# Reshaping a nanobody against V-type ATP synthase subunit F

Our starting design was a nanobody that sat with CDR2 and CDR3 across a largely hydrophobic face of its target, subunit F of the V-type ATP synthase from Nitrososphaerota. Every structure, gain, loss and neutral effect here was computed, not measured.

The target: MKIFTVGSKSFVTSFQLAGVPGIISESPQKALEDIKKLTDDSDVGLVLVSDDITESINDELTALRAEKSTLVFALPATGSEKTEVDYRVMLKKILGV

The starting nanobody: QVQLQESGGGLVQAGGSLRLSCAASGSGVSIRVAGWYRQAPGKQRELVAAIARSGTTNYANSVKGRFTISRDNAANTVYLQMNSLKPEDTAVYYCNVYIIKEGYSLEHYWGQGTQVTVSS

Predicted complex (target, then binder):
């Protein structure tokens, strides 16, 4: 199974530099469509999404998480009030590199 | 092979607390991402909480502020602390863990489930 990302260009591009494929989604509604497509793909085991997108589609994402066994995991996209988050470092911890 | 041992379920009065545990064992096993799902009779399975190795957490809105997911990386164990339990929390709870194998191949494993029953 594979890991995929869905989010803004900066989010997806940062993970692509670490070797994780992704779909750049320009809007929350496109992101939902892309997430749904990925959760229907038997080769996809984990979908990483930016949390700024998930807040806009929370109800739809909750329903998707109930229907699909594929884990959709939200990560900080912009951070909160803290310093910037390095998504490559976070992904390395998940991948074990 | 990876084996999961779930524990901590049971019968509890509303307002009470339970702590679920999911311990992974096997040669070279290291949990990367883990979660708890629950399924009530006649309902679809739903994500309750998930945690990454970094400590980043996700929660279902229905459990935020009441449930806390945590992990002990040295013990390859994931916990779900459930406080302020309600009858609506009654379900079978399943641990789901993700490990990474050679070549960044992702595998996931499900526990057998543990019953949580909250009496009114």
């Amino acid at each position: 199974m594979k890991i995929f990302t869905v989010g803004s260009k900066s989010f997806v591009t940062s993970f692509q530099l670490a070797g994780v494929p992704g779909i750049i989604s320009e809007s929350p509604q496109k992101a939902l469509e892309d997430i749904k497509k990925l959760t229907d793909d038997s080769d996809v085991g984990l979908v990483l999404v930016s949390d700024d997108i998930t807040e806009s589609i929370n109800d739809e994402l909750t329903a998707l998480r109930a229907e699909k066994s594929t884990l959709v995991f939200a990560l900080p996209a912009t951070g909160s009030e803290k310093t910037e988050v390095d998504y490559r470092v976070m992904l390395k911890k998940i991948l074990g590199v | 092979q990876v084996q999961l041992q779930e524990s901590g379920g049971g019968l509890v009065q509303a307002g009470g607390s339970l702590r679920l545990s999911c311990a992974a064992s096997g040669s070279g096993v290291s949990i990367r991402v883990a979660g708890w799902y629950r399924q009530a009779p006649g309902k679809q399975r739903e994500l309750v909480a998930a945690i990454a190795r970094s400590g980043t957490t996700n929660y279902a809105n229905s459990v935020k502020g009441r449930f806390t997911i945590s992990r002990d990386n040295a013990a390859n164990t994931v916990y779900l602390q459930m406080n302020s339990l309600k009858p609506e929390d009654t379900a079978v709870y399943y641990c789901n863990v993700y490990i990474i194998k050679e070549g960044y191949s992702l595998e996931h494993y499900w526990g057998q489930g543990t019953q949580v029953t909250v009496s009114s």

Numbering runs sequentially along each chain, with no antibody scheme. The binder's V33, A50, A52 and T56 gathered around target F73, while its N58 hydrogen-bonded to target R65. In CDR3, Y98 lay against target L71, I100 and Y104 met target L95, and L106 nestled by the target's N-terminus.

Each step changed the best design so far, which we'll call the parent.

## S105→G/L106→F

S105→G/L106→F was a predicted loss for binding. Binder L106 had paired its backbone with target M1 and fitted against I3, G45 and L46 there, while binder S105 only grazed M1. The variant could not be placed reliably. Perhaps the ring was too bulky, or glycine loosened the loop. The parent stayed.

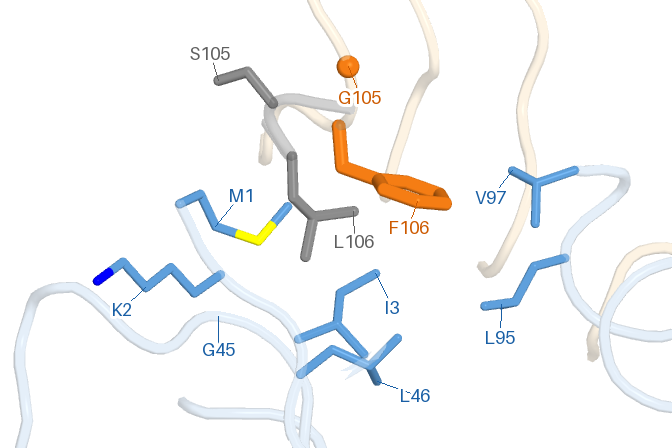
S105→G/L106→F, with old side chains gray, new ones orange and target residues, including M1, I3 and L46, blue. These views use one predicted model apiece and draw its polar contacts as dashes; the description keeps to bonds found in a majority of the models.

## R53→Y/Y104→L

Once R53→Y/Y104→L was made, the modelled interaction was strengthened. Binder R53 had hardly reached target K93, whereas Y53 lay on target L95 and G96 and made backbone hydrogen bonds with K93 and I94. Binder L104 only brushed target L95 and V97, where tyrosine had rested. Closer pairing with the target's tail may have outweighed that looser fit. Both changes were kept.

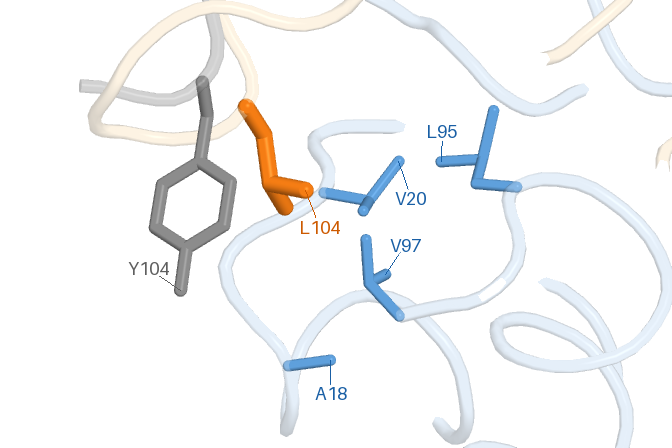
Y104→L near target A18, V20, L95 and V97.

## I51→V/T57→W/N58→W

Here I51→V/T57→W/N58→W sharply lowered predicted binding and was discarded. Binder I51 and T57 had been marginal, but N58 had hydrogen-bonded to target R65 and the A74 backbone. No dependable pose emerged, so we can only suspect that tryptophan disrupted this polar spot.

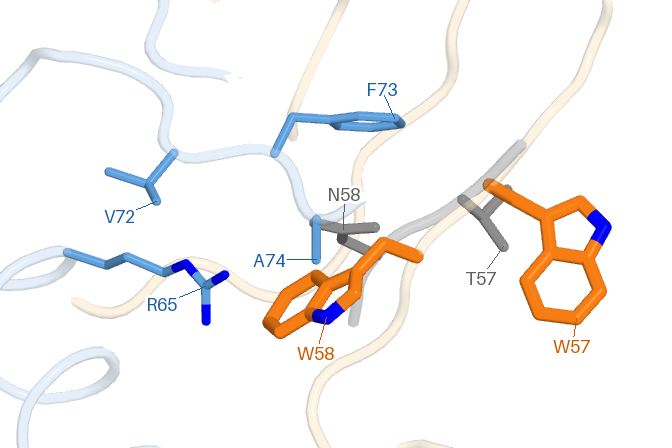
T57→W/N58→W beside target R65, F73 and A74.

## S54→D

The S54→D variant was predicted to bind more strongly and became the parent. Aspartate kept serine's backbone pairing with target K93 and added contact with target I94, although serine's side-chain hydrogen bond disappeared. A negative charge near lysine may have helped, but no salt bridge appeared.

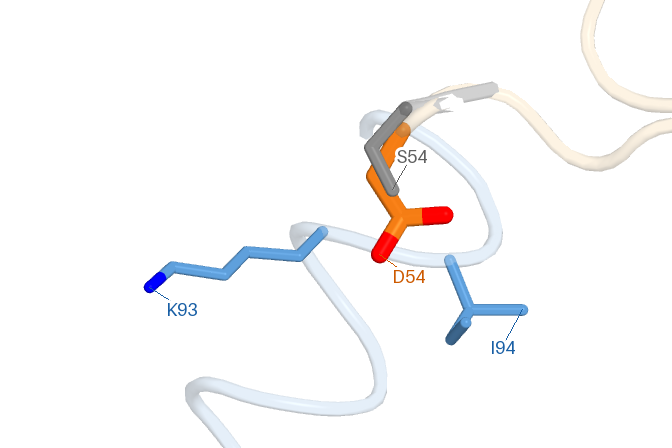
S54→D beside target K93 and I94.

## Y53→I/T56→L/L104→M

Let's talk about Y53→I/T56→L/L104→M. It hurt computed binding, so the parent stood. Binder I53 kept the backbone bond to target I94, binder L56 extended its reach to target L75 and I94, and binder M104 met target V97 as leucine had. Binder D54 and I100 lost some contact, but nothing clearly explained the decline.

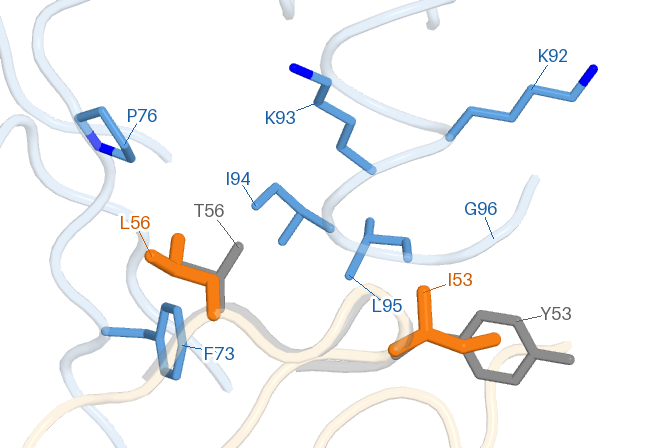
Y53→I/T56→L with target F73, P76, I94 and L95.

## S30→R/A52→L/H108→K

S30→R/A52→L/H108→K was a predicted gain, and all three changes went forward. Binder K108 retained histidine's contact with target M1 and added hydrogen bonds to target S69. Binder L52 met target F73 and I94, as alanine had, perhaps filling that hydrophobic space better. Binder position 30 made no lasting contact either way. The credit could not be divided among them.

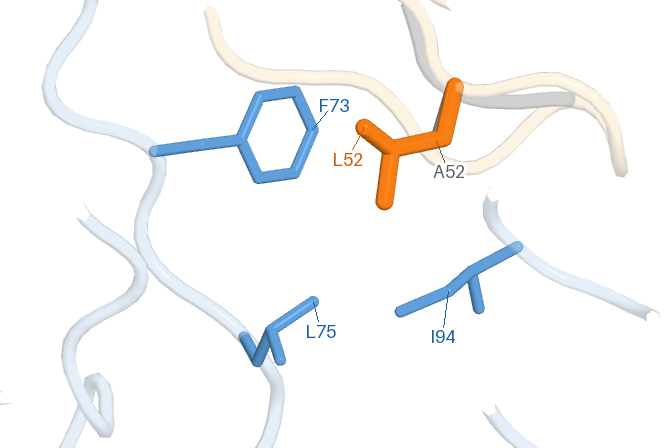
A52→L among target F73, L75 and I94.

## A50→G/Y98→W/I100→F

Once A50→G/Y98→W/I100→F was made, the modelled interaction was badly undermined. Without its methyl group, binder position 50 left target L71 and nearly left F73. Binder W98 lost tyrosine's hydrogen bonds to the target backbone and its contact with L71, while binder F100 kept isoleucine's partners. Uncovering target L71 was a plausible cost. None was kept.

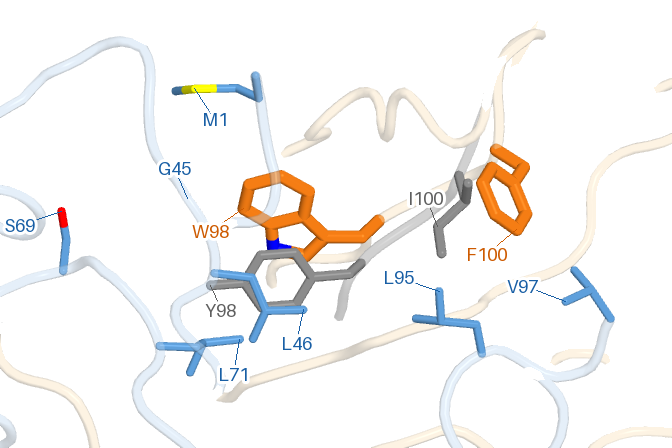
Y98→W/I100→F with target M1, G45, L71, L95 and V97.

## T57→N/Y59→R

Here T57→N/Y59→R raised predicted binding, and both were adopted. Before and after, binder position 57 only skimmed target F73, and binder position 59 had no stable partner, so local contacts offered no explanation. Elsewhere, framework Q44 gained contact with target A66, and framework R45 hydrogen-bonded to the target's K68 backbone.

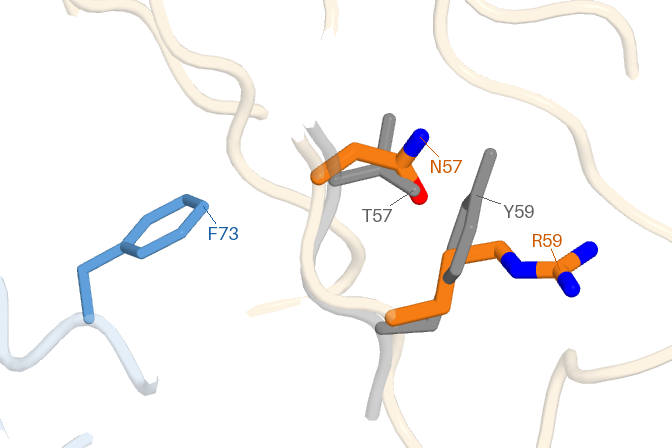
T57→N/Y59→R with target F73.

## I100→L/K108→S

The I100→L/K108→S variant was expected to bind about as strongly as the parent, which stayed. Binder L100 eased away from target L95 and V97, and binder S108 lost lysine's hydrogen bonds to target S69. New bonds from binder R32 and Y37 to the target backbone may have compensated.

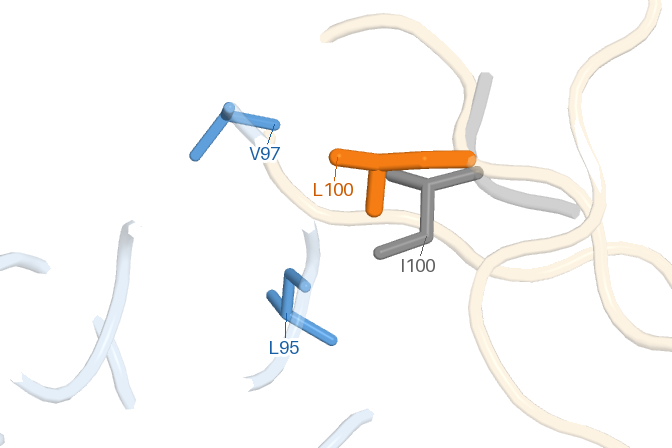
I100→L beside target L95 and V97.

## R32→L/L104→S

Let's turn to R32→L/L104→S. It hurt predicted binding severely, left no trustworthy pose and was dropped. Binder R32 had hydrogen-bonded to the target's G96 backbone, which a leucine side chain cannot do. Binder L104 had hovered near hydrophobic target residues, including I3 and V20, where serine might fit poorly. Either change could have been responsible.

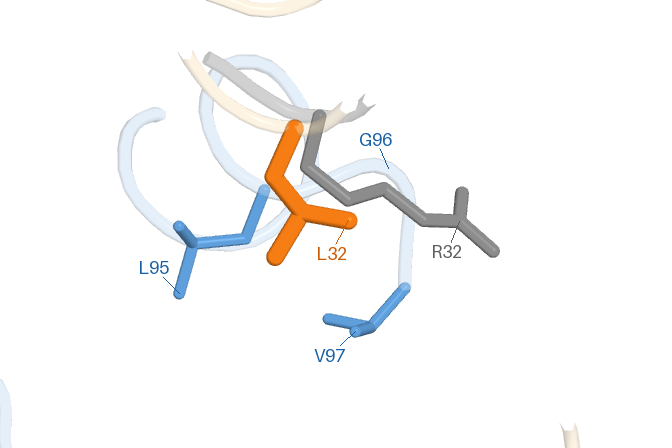
R32→L near target L95, G96 and V97.

## R32→Y/Y98→G/I100→Y

R32→Y/Y98→G/I100→Y was a large computed loss, and the nanobody settled into a different pose. Binder position 32 left target G96 for R65, L71 and F73. Binder G98 held nothing steadily, while binder Y100 took up contact with target L71. Removing the side chain at 98 may have encouraged the rearrangement. The parent remained.

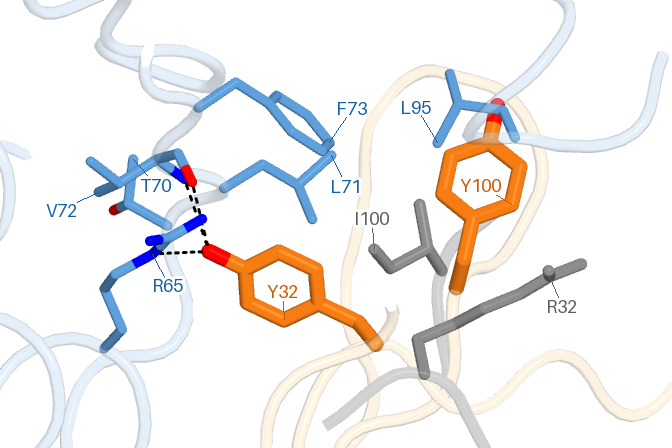
R32→Y/I100→Y near target R65, L71, F73 and L95, with the old binder overlaid on the new pose.

## L106→K/K108→I

Once L106→K/K108→I was made, the predicted interaction was greatly weakened, with no reliable placement, and both were rejected. Lysine brought a charge to where leucine had nestled among target M1, I3 and L46, and burying an unpaired charge is usually costly. Isoleucine also could not reproduce binder K108's hydrogen bonds to target S69.

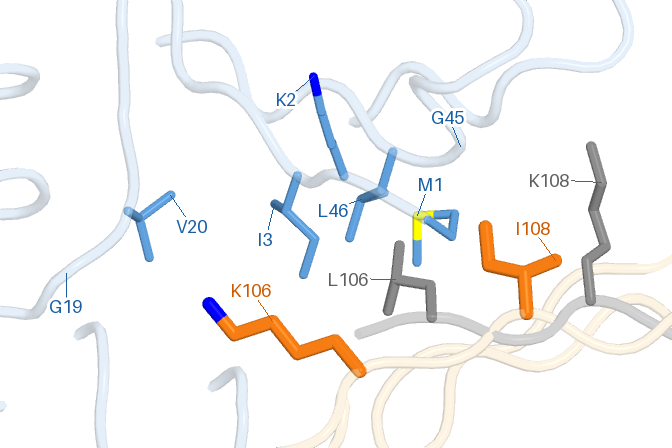
L106→K/K108→I near target M1, I3, G45 and L46.

## A50→L/N57→G

Here A50→L/N57→G lowered modelled binding steeply and was set aside. Binder L50 still touched target L71 and F73, but framework contacts with target R65, A66 and K68 were lost. The larger side chain may have wedged the surfaces apart. Binder G57 gave up only a faint contact, though it could have made CDR2 floppier.

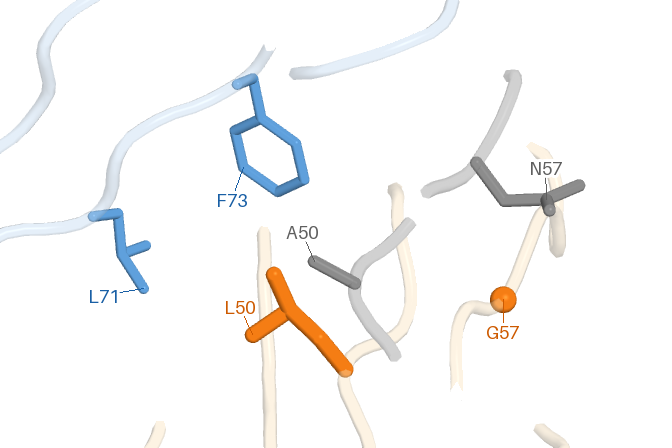
A50→L/N57→G with target L71 and F73.

## I99→T

The I99→T variant was predicted to bind about as strongly as the parent and was not kept. Neither side chain engaged the target steadily, which probably explained the indifference.

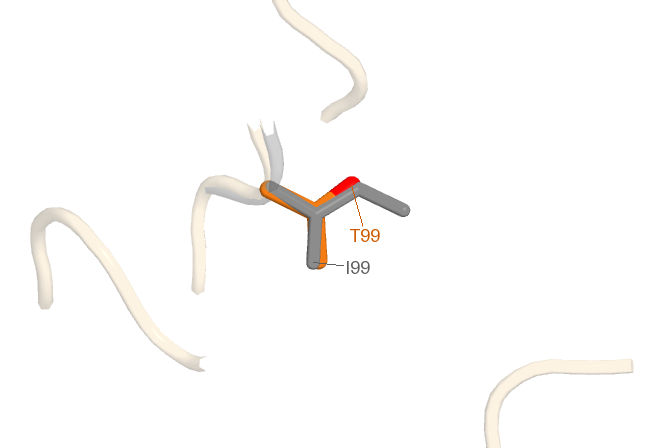
I99→T, with no target residue close enough to draw.

## D54→G/Y98→F

Let's consider D54→G/Y98→F. It left computed binding essentially unchanged, so the parent stayed. Binder G54 kept its backbone bond with target K93 but lost aspartate's packing. Binder F98 still lay against target G45 and L71 without tyrosine's hydrogen bonds, suggesting that the hydroxyl was dispensable.

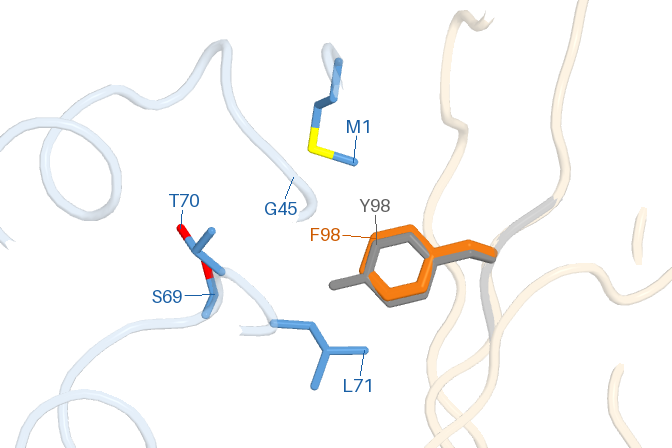
Y98→F beside target G45, S69 and L71.

## L52→F/Y53→R

L52→F/Y53→R was a heavy predicted loss and went no further. Binder F52 added target L48, L75 and L95 to leucine's partners, and binder R53 preserved tyrosine's contacts, yet the framework let go of target A66 and K68. The ring may have tilted the binder, or arginine may have suited target L95 less well. Touching more residues was not enough.

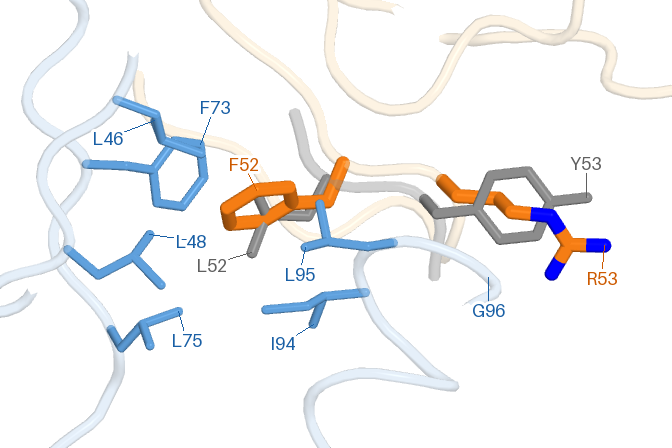
L52→F/Y53→R among target L48, F73, L75, I94 and L95.

## T56→D/N58→D

Once T56→D/N58→D was made, the modelled interaction was undermined, and the parent was retained. Binder D58 formed a salt bridge with target R65 but lost asparagine's contacts with target F73 and A74, including a hydrogen bond to the backbone. Binder D56 drew back from F73. Two carboxylates were probably poor neighbors for that hydrophobic ring.

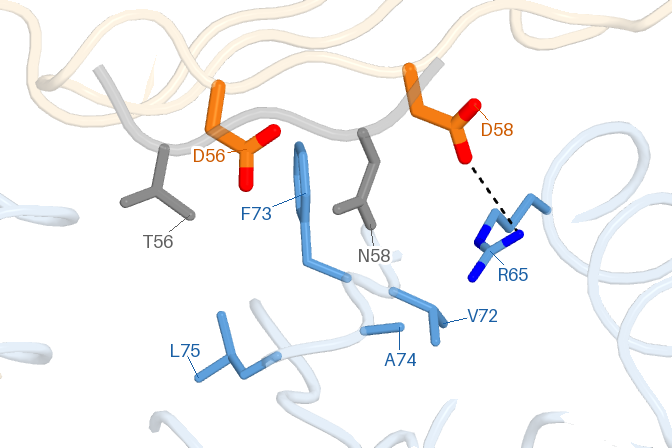
T56→D/N58→D beside target R65, F73 and A74.

## T56→G/Y98→L/S105→D

Here T56→G/Y98→L/S105→D raised predicted binding, and all three were kept. Binder D105 hydrogen-bonded to the backbone of target M1, which serine had merely grazed. Binder L98 stayed on target L71 without tyrosine's hydrogen bonds. Binder G56 largely released target F73, while binder V33 gained contact with that ring and target L46. The new bond, closer seating of smaller side chains, or both may have helped.

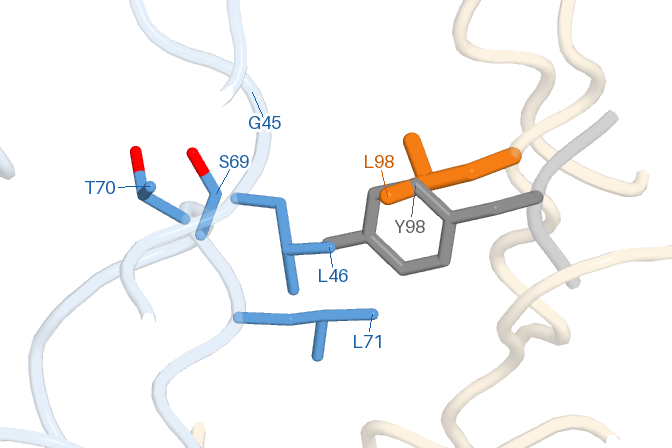
Y98→L near target G45, L46 and L71.

## The accumulated changes

That step gave the best design overall, predicted to bind far better than the start, with a confidently modelled interface. It carried S30→R/A52→L/R53→Y/S54→D/T56→G/T57→N/Y59→R/Y98→L/Y104→L/S105→D/H108→K.

Its sequence: QVQLQESGGGLVQAGGSLRLSCAASGSGVRIRVAGWYRQAPGKQRELVAAILYDGGNNRANSVKGRFTISRDNAANTVYLQMNSLKPEDTAVYYCNVLIIKEGLDLEKYWGQGTQVTVSS

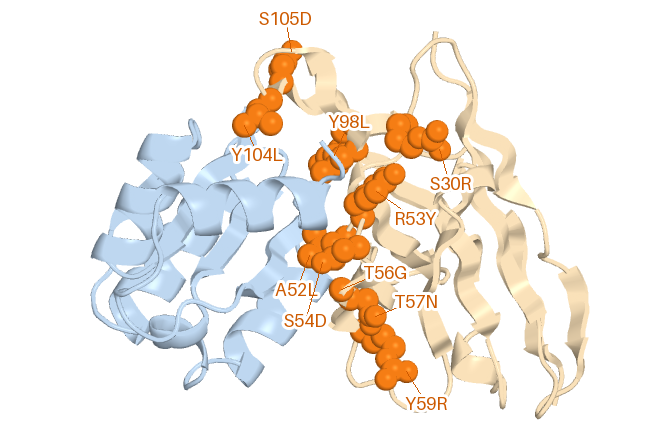
The final complex, with the target pale blue, the binder pale orange and side chains that differ from the start as orange spheres.

So what did this target want? Most changes came in groups, so these lessons are inferences. The predictions favored modestly sized hydrophobic side chains over target L71, F73 and I94: valine at binder position 33, alanine at 50, and leucine at 52 and 98. Tyrosine and phenylalanine also served at 98.

They also favored a hold on both ends of the target chain. Binder L106 supplied backbone pairing and aliphatic packing at target M1, with binder D105 hydrogen-bonding alongside. At the target's tail, binder Y53 paired with the backbone, R32 donated hydrogen bonds and I100 added hydrophobic contact. Aspartate at binder position 54 improved on serine by itself, although glycine was tolerated in a paired change. Around the rim, binder N58 and K108 offered polar groups to the target backbone, though the lysine appeared replaceable.

The predictions disfavored variants with glycine or leucine at binder position 50, phenylalanine at 52, tryptophan or glycine at 98, and phenylalanine or lysine at 106. The same went for those that replaced binder R32 or N58 or brought acids beside target F73. Above all, they favored a snug hydrophobic center, free of excess bulk and edged by hydrogen bonds to the target's backbone.